Designing a minibinder against an Activator of Hsp90 ATPase homolog 1-like protein

The target is an Activator of Hsp90 ATPase homolog 1-like protein from Bacteroidota, possibly a single domain of it. Its site spans strands and loops rich in aromatic residues and prolines.

Target sequence: MADIKKKVIVDTDSEKTFRVFLQDLGNWWPKAYTWSQDQLVALKVNPIVNGFFTEIGPYGFQSDWGRITKIDDNSITFYWQIGPSRAPEPNPERASEVEISFNNENGYTKILLEHRNFSKHGTEGDTYEEMMASSEGWDYILATFVEYLLTKAP

Starting binder, 88 residues: MEKEIEELPKVLSEFNKYAREYTRSVINEEKFEISGDEYEEIAEKLKKKIEELLEKIKDENKDLYKIVSLQVEVSYDMFLWYFNYYKK

Modelled complex:
Amino acid sequence: MADIKKKVIVDTDSEKTFRVFLQDLGNWWPKAYTWSQDQLVALKVNPIVNGFFTEIGPYGFQSDWGRITKIDDNSITFYWQIGPSRAPEPNPERASEVEISFNNENGYTKILLEHRNFSKHGTEGDTYEEMMASSEGWDYILATFVEYLLTKAP
Amino acid sequence: MEKEIEELPKVLSEFNKYAREYTRSVINEEKFEISGDEYEEIAEKLKKKIEELLEKIKDENKDLYKIVSLQVEVSYDMFLWYFNYYKK
Repeated sequence: MADIKKKVIVDTDSEKTFRVFLQDLGNWWPKAYTWSQDQLVALKVNPIVNGFFTEIGPYGFQSDWGRITKIDDNSITFYWQIGPSRAPEPNPERASEVEISFNNENGYTKILLEHRNFSKHGTEGDTYEEMMASSEGWDYILATFVEYLLTKAP
Repeated sequence: MEKEIEELPKVLSEFNKYAREYTRSVINEEKFEISGDEYEEIAEKLKKKIEELLEKIKDENKDLYKIVSLQVEVSYDMFLWYFNYYKK
């Protein structure tokens, strides 16, 4: 089972790019890729080790996508705790792992995403990896971020 | 019908609150406000109430039915896993 590795280059400095990525998550993440869909209220990140990415929906709904295991000035690593059926995966030993880094390169930012350990999701891990690696997975998600970032003032 | 539509958000909010509180208390190793068995009993009662209300609106508000059903499934699955894990 291969890891997913994606690279995107943007014309925004790395500090702003990382900040916008986390602080504006609910503004740019595709709503169709949430449990709440069009009724999404917010996506929140508590940017500390053991903090969570949390989906907030109507009627008091709150459920976590994953727990942060490492964070520094230019990168974040977290468990991906959403299983192949899109059900929540509360057991971290059955979660895959995502690492995203925001690297300054001659005035641009190189965003590197790695999603690994899909075998932790069980027998459907290979199929899940193939879906997330496809044009409809991380490529699409990162493209929506890039489009959103273009709407932000320099 | 109007009573069910007005009541459902209130019951959902309470259900989501209890399921979330338990889950977060387990994750953060925090002191529970009430016992785990009490959380489970309350969550079960609220879930059943929600299911009763859903059946009454199923044909008249399919969009609300779908959203609520998914929320209950996600929230209860999260709650139940932590409850059974720590009950061991």

Binder helix 1 runs past the target's Tyr59, Phe61, Asp64 and Phe52, while helix 3 meets the target's Trp35, Phe61, Pro88 and Pro90. Each step mutates the best design so far, called the reference, and is compared with it. All structures, gains, losses and neutral effects here are computed estimates rather than measurements.

Step 1. The P9K/R20N variant brings no predicted gain or loss. Lys9 rests against target Tyr59 as proline did. Asn20 exchanges arginine's contact with target Gln62 and salt bridge to Asp64 for a hydrogen bond to the Gly60 backbone, perhaps an even trade. The starting design remains the reference.

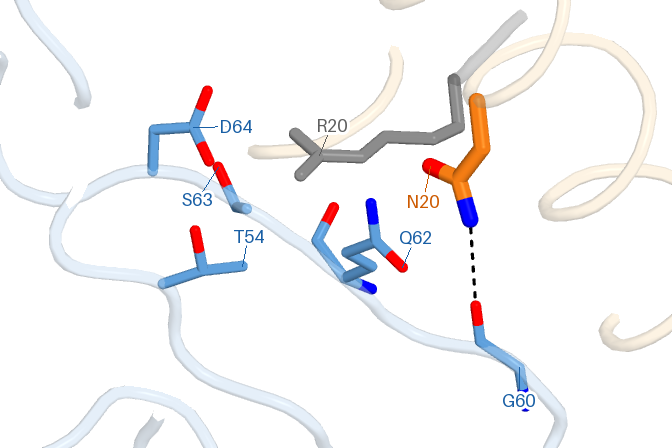
R20N, with the old side chain in gray, the new one in orange, and target Gly60, Gln62 and Asp64 in blue. These views use one predicted model apiece and draw its polar contacts as dashes; the discussion ignores those that don't recur across predictions.

Step 2. For Q71V/M78A, the computed call is much worse. Valine cannot make Gln71's hydrogen bond to the target's Pro58 backbone, and Ala78 no longer reaches target Pro88. The binder shifts, and its Asn16 loses contact with target residues 59 to 61. Either shortened side chain could be responsible.

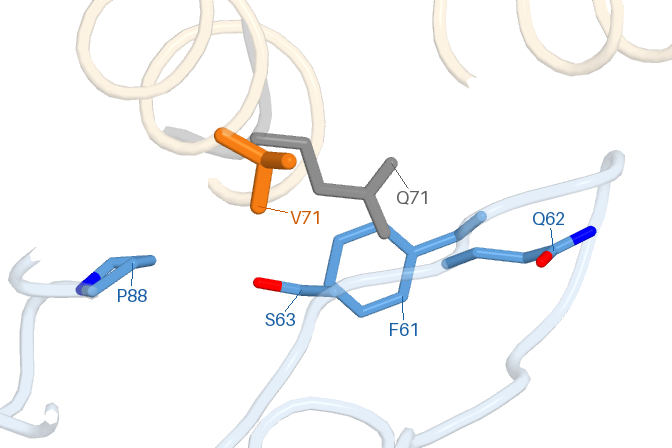
Q71V near target Phe61 and Ser63, with the old binder laid onto the new pose.

Step 3. M78Q/W81Y is expected to make the binder looser than the reference. Tyr81 hydrogen-bonds to target Asn91 but leaves Pro90 for Pro92, and the polar Gln78 loses target Pro88. The binder moves, again detaching its Asn16, so the new hydrogen bond apparently fails to cover the losses.

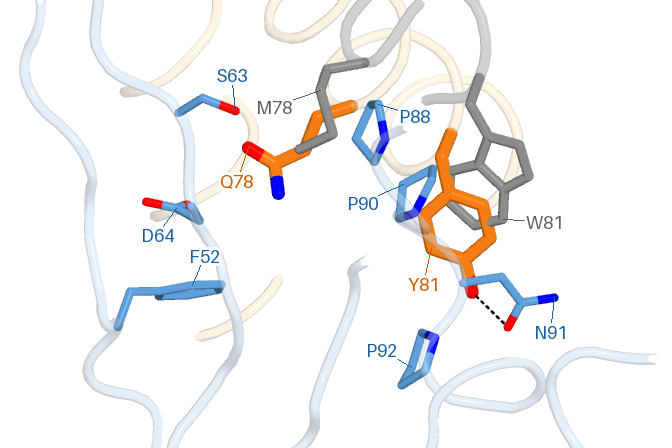
M78Q/W81Y beside target Pro88, Pro90, Asn91 and Pro92.

Step 4. The W81Y change alone greatly hurts predicted binding. Tyrosine touches target Pro90 and Asn91 just as tryptophan does, so the contacts do not explain the drop.

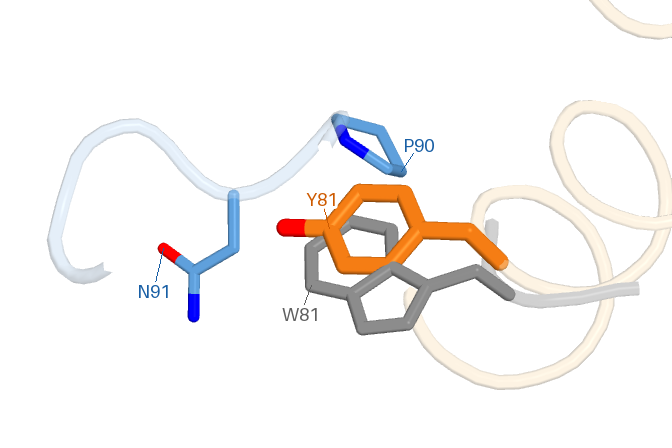
W81Y beside target Pro90 and Asn91.

Step 5. The L12F/N16R variant is dropped, with much weaker modelled binding. Position 12 moves from target Tyr59 to Phe61, and Arg16 leaves the target's Tyr59 loop for Gln62 and a salt bridge to Asp64. The binder settles differently, and its Ile27 and Val74 lose target Phe52 and Phe61, respectively. The added charge pair seems to come at the cost of hydrophobic packing.

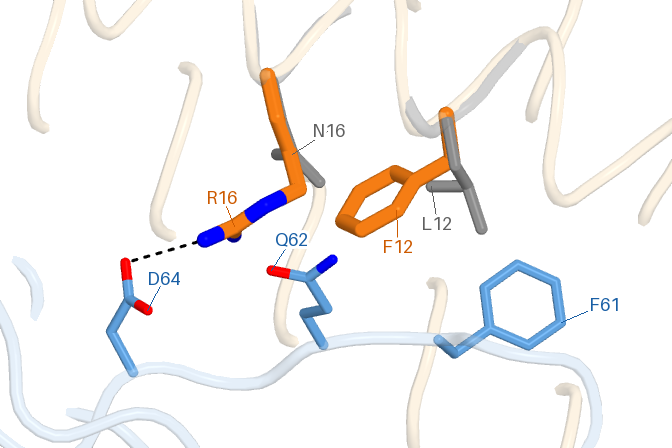
L12F/N16R near target Phe61, Gln62 and Asp64, with the old binder laid onto the new pose.

Step 6. For R24Q, the prediction is much worse. Arg24 lies against target Phe52 and forms a salt bridge with Asp64, whereas the shorter, neutral glutamine only grazes the ring. Binder Arg20 also loses target Gln62. Arginine probably suits this spot because it serves an aromatic and an acidic neighbor at once.

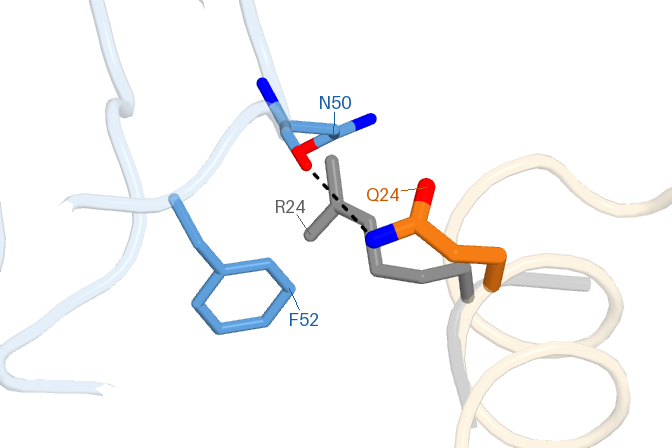
R24Q near target Asn50 and Phe52, with the old binder laid onto the new pose.

Step 7. S13R/N16F is expected to make a tighter binder, and becomes the reference. Ser13 hardly reaches target Tyr59, but the longer arginine lies against it. Phe16 gives up asparagine's hydrogen bond to the target's Tyr59 backbone and covers Tyr59, Gly60 and Phe61. Broader packing around this aromatic loop may explain the gain, though this step cannot divide the credit.

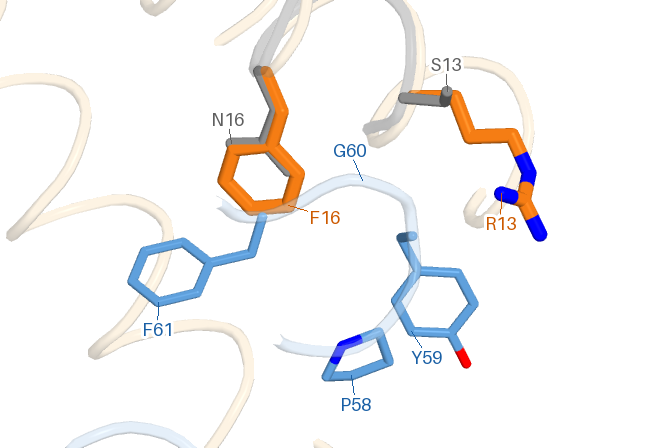
S13R/N16F beside target Pro58, Tyr59, Gly60 and Phe61.

Step 8. The Q71L/Y82K change sharply hurts computed binding. In the current reference, Gln71 hydrogen-bonds to target Ser36, and leucine trades that bond for contact with Trp35. Lys82 still touches target Pro90, but puts a charged chain where a ring was. Binder Arg20 also loses its salt bridge, and new contacts from binder Arg24 and Val68 apparently do not compensate.

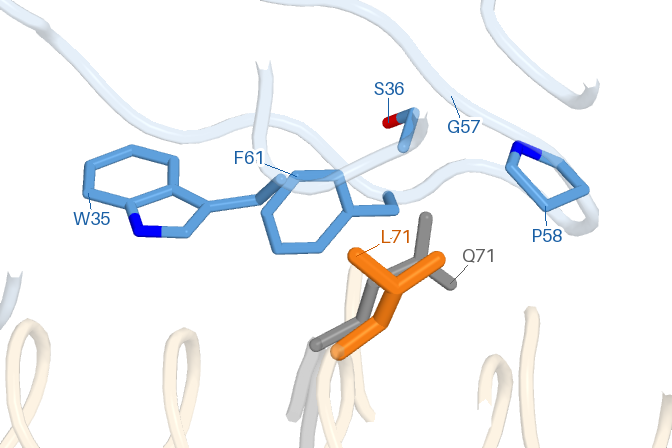
Q71L among target Trp35, Ser36, Pro58 and Phe61.

Step 9. The L12V/W81F variant is discarded, as it is predicted to bind far less well. Val12 still meets target Tyr59, and Phe81 still meets target Pro90 and Asn91. Both side chains are smaller and may bury less surface, but the contacts give no clear cause.

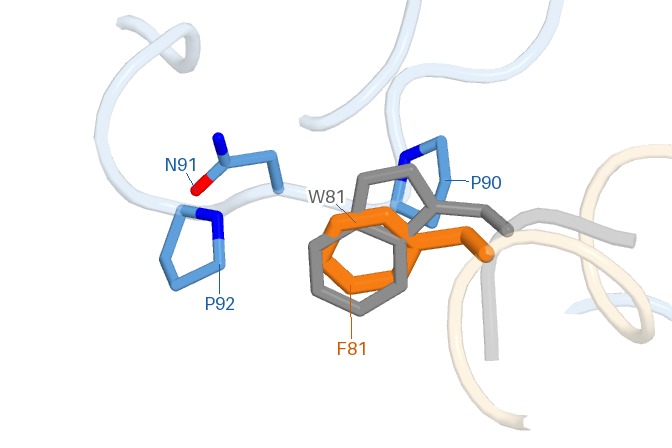
W81F beside target Pro90, Asn91 and Pro92.

Step 10. For R20Q/D77Y, the computed call is no real difference. Gln20 replaces the salt bridge with hydrogen bonds to the target backbone at Gly60 and Gln62. Tyr77 reaches target Pro88 and Pro90, where aspartate only brushed Pro88, while binder Arg24 loses target Phe52. These effects may cancel, and neither mutation is kept.

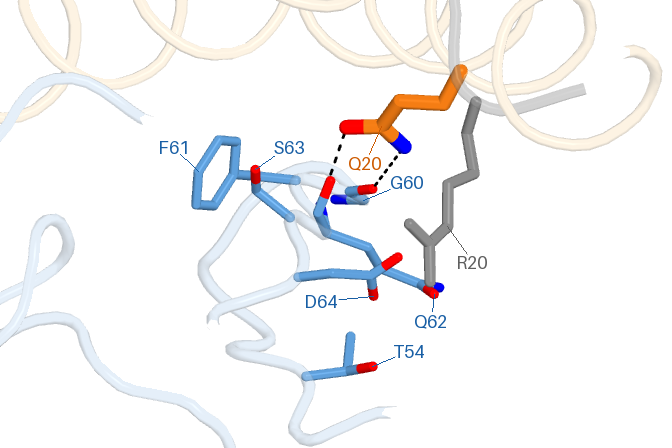
R20Q near target Gly60, Phe61, Gln62 and Asp64.

Step 11. L12Y is predicted to make a far looser binder. Tyrosine leaves target Tyr59 for Gly60, Phe61 and a hydrogen bond to the Gln62 backbone. The binder shifts, pulling its Arg13 and Phe16 off Tyr59 too. Together with step 5, this suggests that a ring at position 12 is too bulky for the original arrangement.

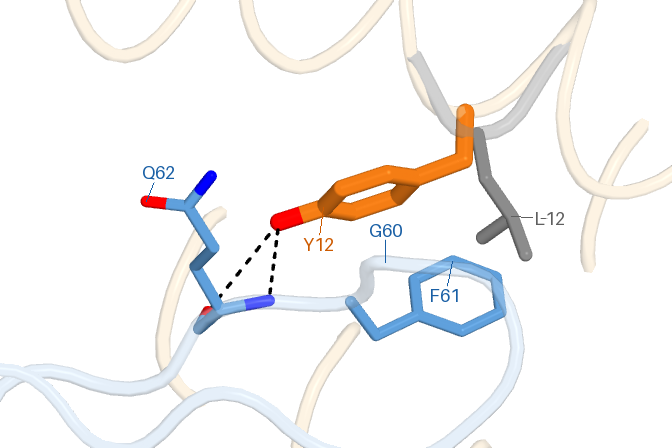
L12Y near target Gly60, Phe61 and Gln62, with the old binder laid onto the new pose.

Step 12. The R13G change hurts modelled binding. Without a side chain, position 13 has almost no contact with target Tyr59, which suggests that arginine's reach matters. Glycine also tends to destabilize helices.

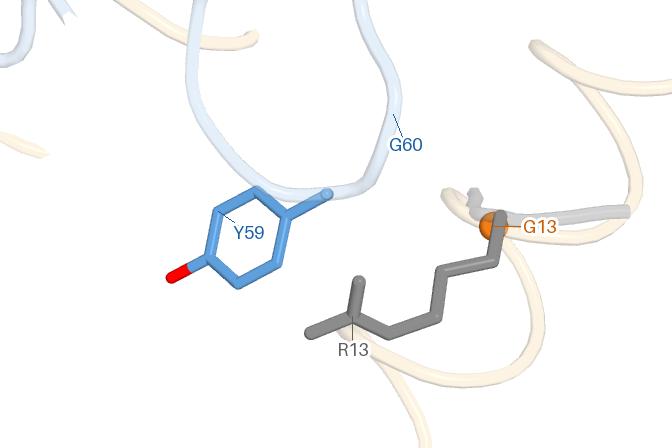
R13G beside target Tyr59 and Gly60.

Step 13. The M78Y variant is dropped, with much poorer predicted binding. Tyrosine keeps methionine's contacts with target Pro88 and Pro90 and adds a hydrogen bond to the Asp64 backbone. Binder Arg20 and Tyr82 gain hydrogen bonds too, so the contacts do not explain the loss. Flexible methionine may simply fit better than a rigid ring.

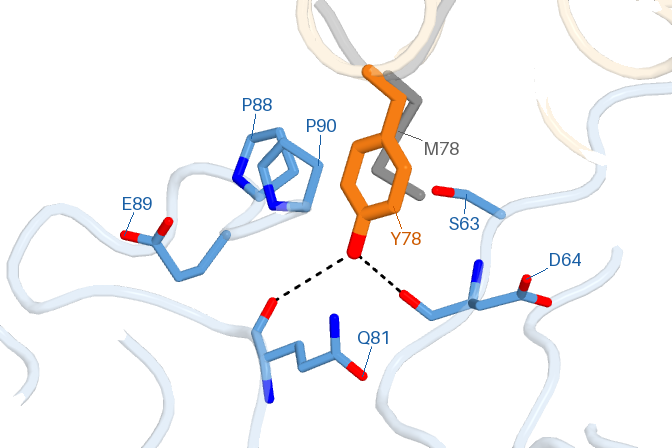
M78Y among target Asp64, Pro88 and Pro90.

Step 14. For R20Y, the prediction is about the same, and the reference stands. Tyrosine lies along target Gln62, Ser63 and Asp64, with a hydrogen bond to Asp64 replacing the salt bridge. This strand seems to accept several kinds of polar partner.

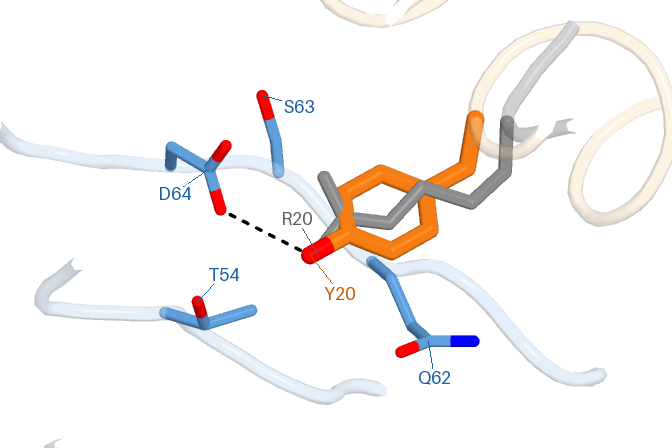
R20Y beside target Gln62, Ser63 and Asp64.

Step 15. Q71L alone is expected to tighten binding, and is carried into the reference. Leucine loses the hydrogen bond to target Ser36, keeps Pro58 and Phe61, and adds Trp35. These largely nonpolar surroundings plausibly suit a hydrocarbon better than an amide. The loss in step 8 therefore points to Y82K, alone or in combination, and shows how a pair can hide a useful mutation.

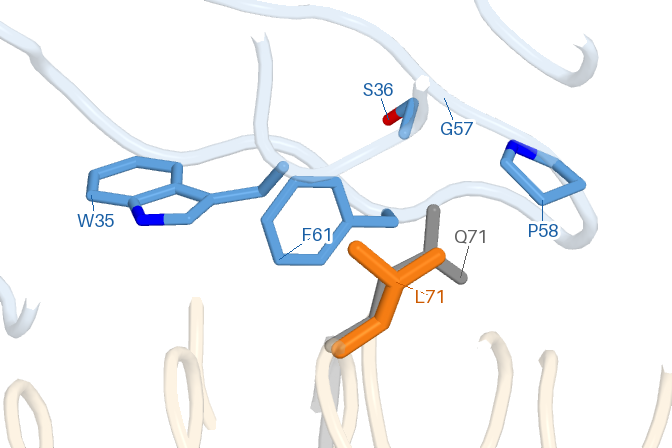
Q71L among target Trp35, Ser36, Pro58 and Phe61.

Step 16. The R13S/R20K change hurts predicted binding. Ser13 scarcely reaches target Tyr59, while Lys20 keeps target Gln62 but makes no salt bridge to Asp64. Steps 12 and 14 make position 13 the likelier cause, although lysine is not tested alone.

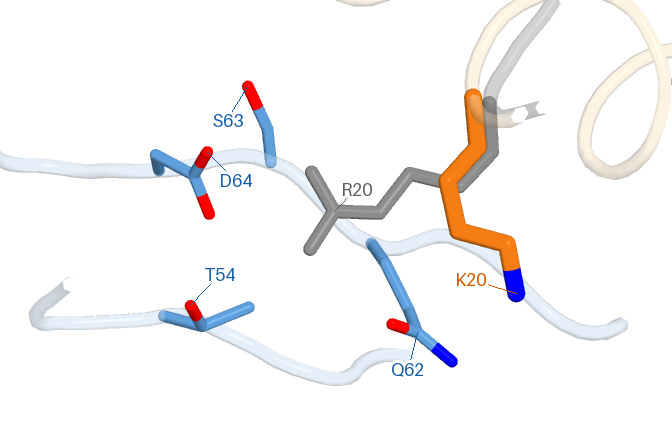
R20K near target Gln62 and Asp64.

Step 17. The W81Y variant of the current reference shows no computed gain or loss, and is not kept. Contacts with target Pro90 and Asn91 persist, as they do in step 4, where the same mutation is very costly. Its effect may depend on the rest of the binder, in a way the contacts do not reveal.

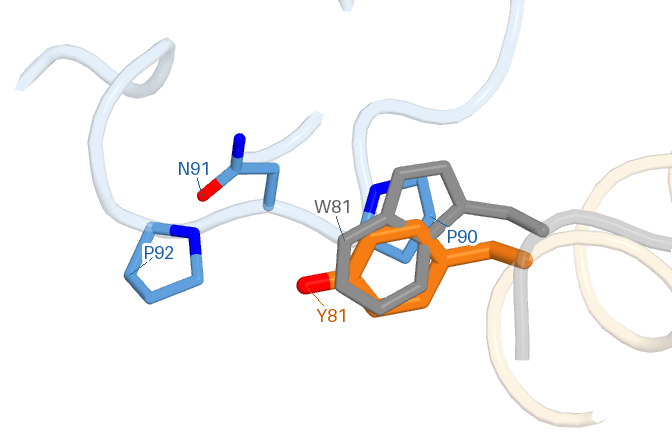
W81Y beside target Pro90, Asn91 and Pro92.

The best design is S13R/N16F/Q71L. It is predicted to bind far better than the start, and its interface is modelled with confidence.

Final sequence: MEKEIEELPKVLREFFKYAREYTRSVINEEKFEISGDEYEEIAEKLKKKIEELLEKIKDENKDLYKIVSLLVEVSYDMFLWYFNYYKK

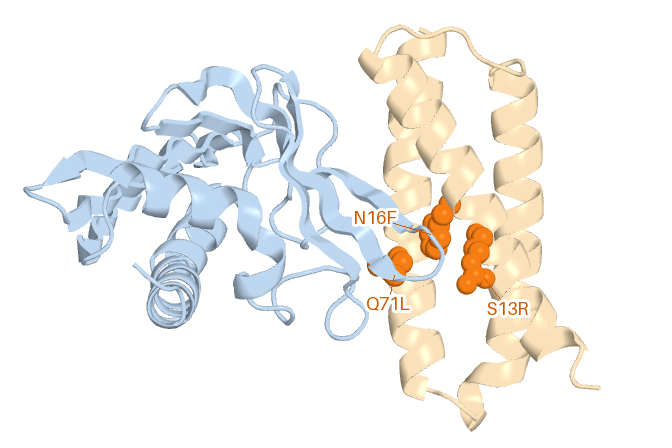
The final complex, with the target in pale blue, the binder in pale orange and the S13R/N16F/Q71L side chains as orange spheres.

On binder helix 1, the predictions favor enclosing the target's Tyr59 loop with leucine at 12, a long side chain such as arginine at 13, and phenylalanine at 16. They also favor arginine at 24, spanning target Phe52 and Asp64. Binder position 20 is more permissive, and hydrogen bonds can stand in for its salt bridge.

On helix 3, they favor nonpolar packing: leucine at 71 against target Trp35, Pro58 and Phe61, methionine at 78 against target Pro88 and Pro90, and aromatic rings at 81 and 82 over target Pro90. Tryptophan is the safer choice at 81, since tyrosine matches it in only one background. The predictions argue against rings at binder position 12, very short side chains at 13, glutamine at 24, tyrosine at 78 and probably lysine at 82, and against new polar contacts that come with pulling helix 1 off the target's Tyr59 loop.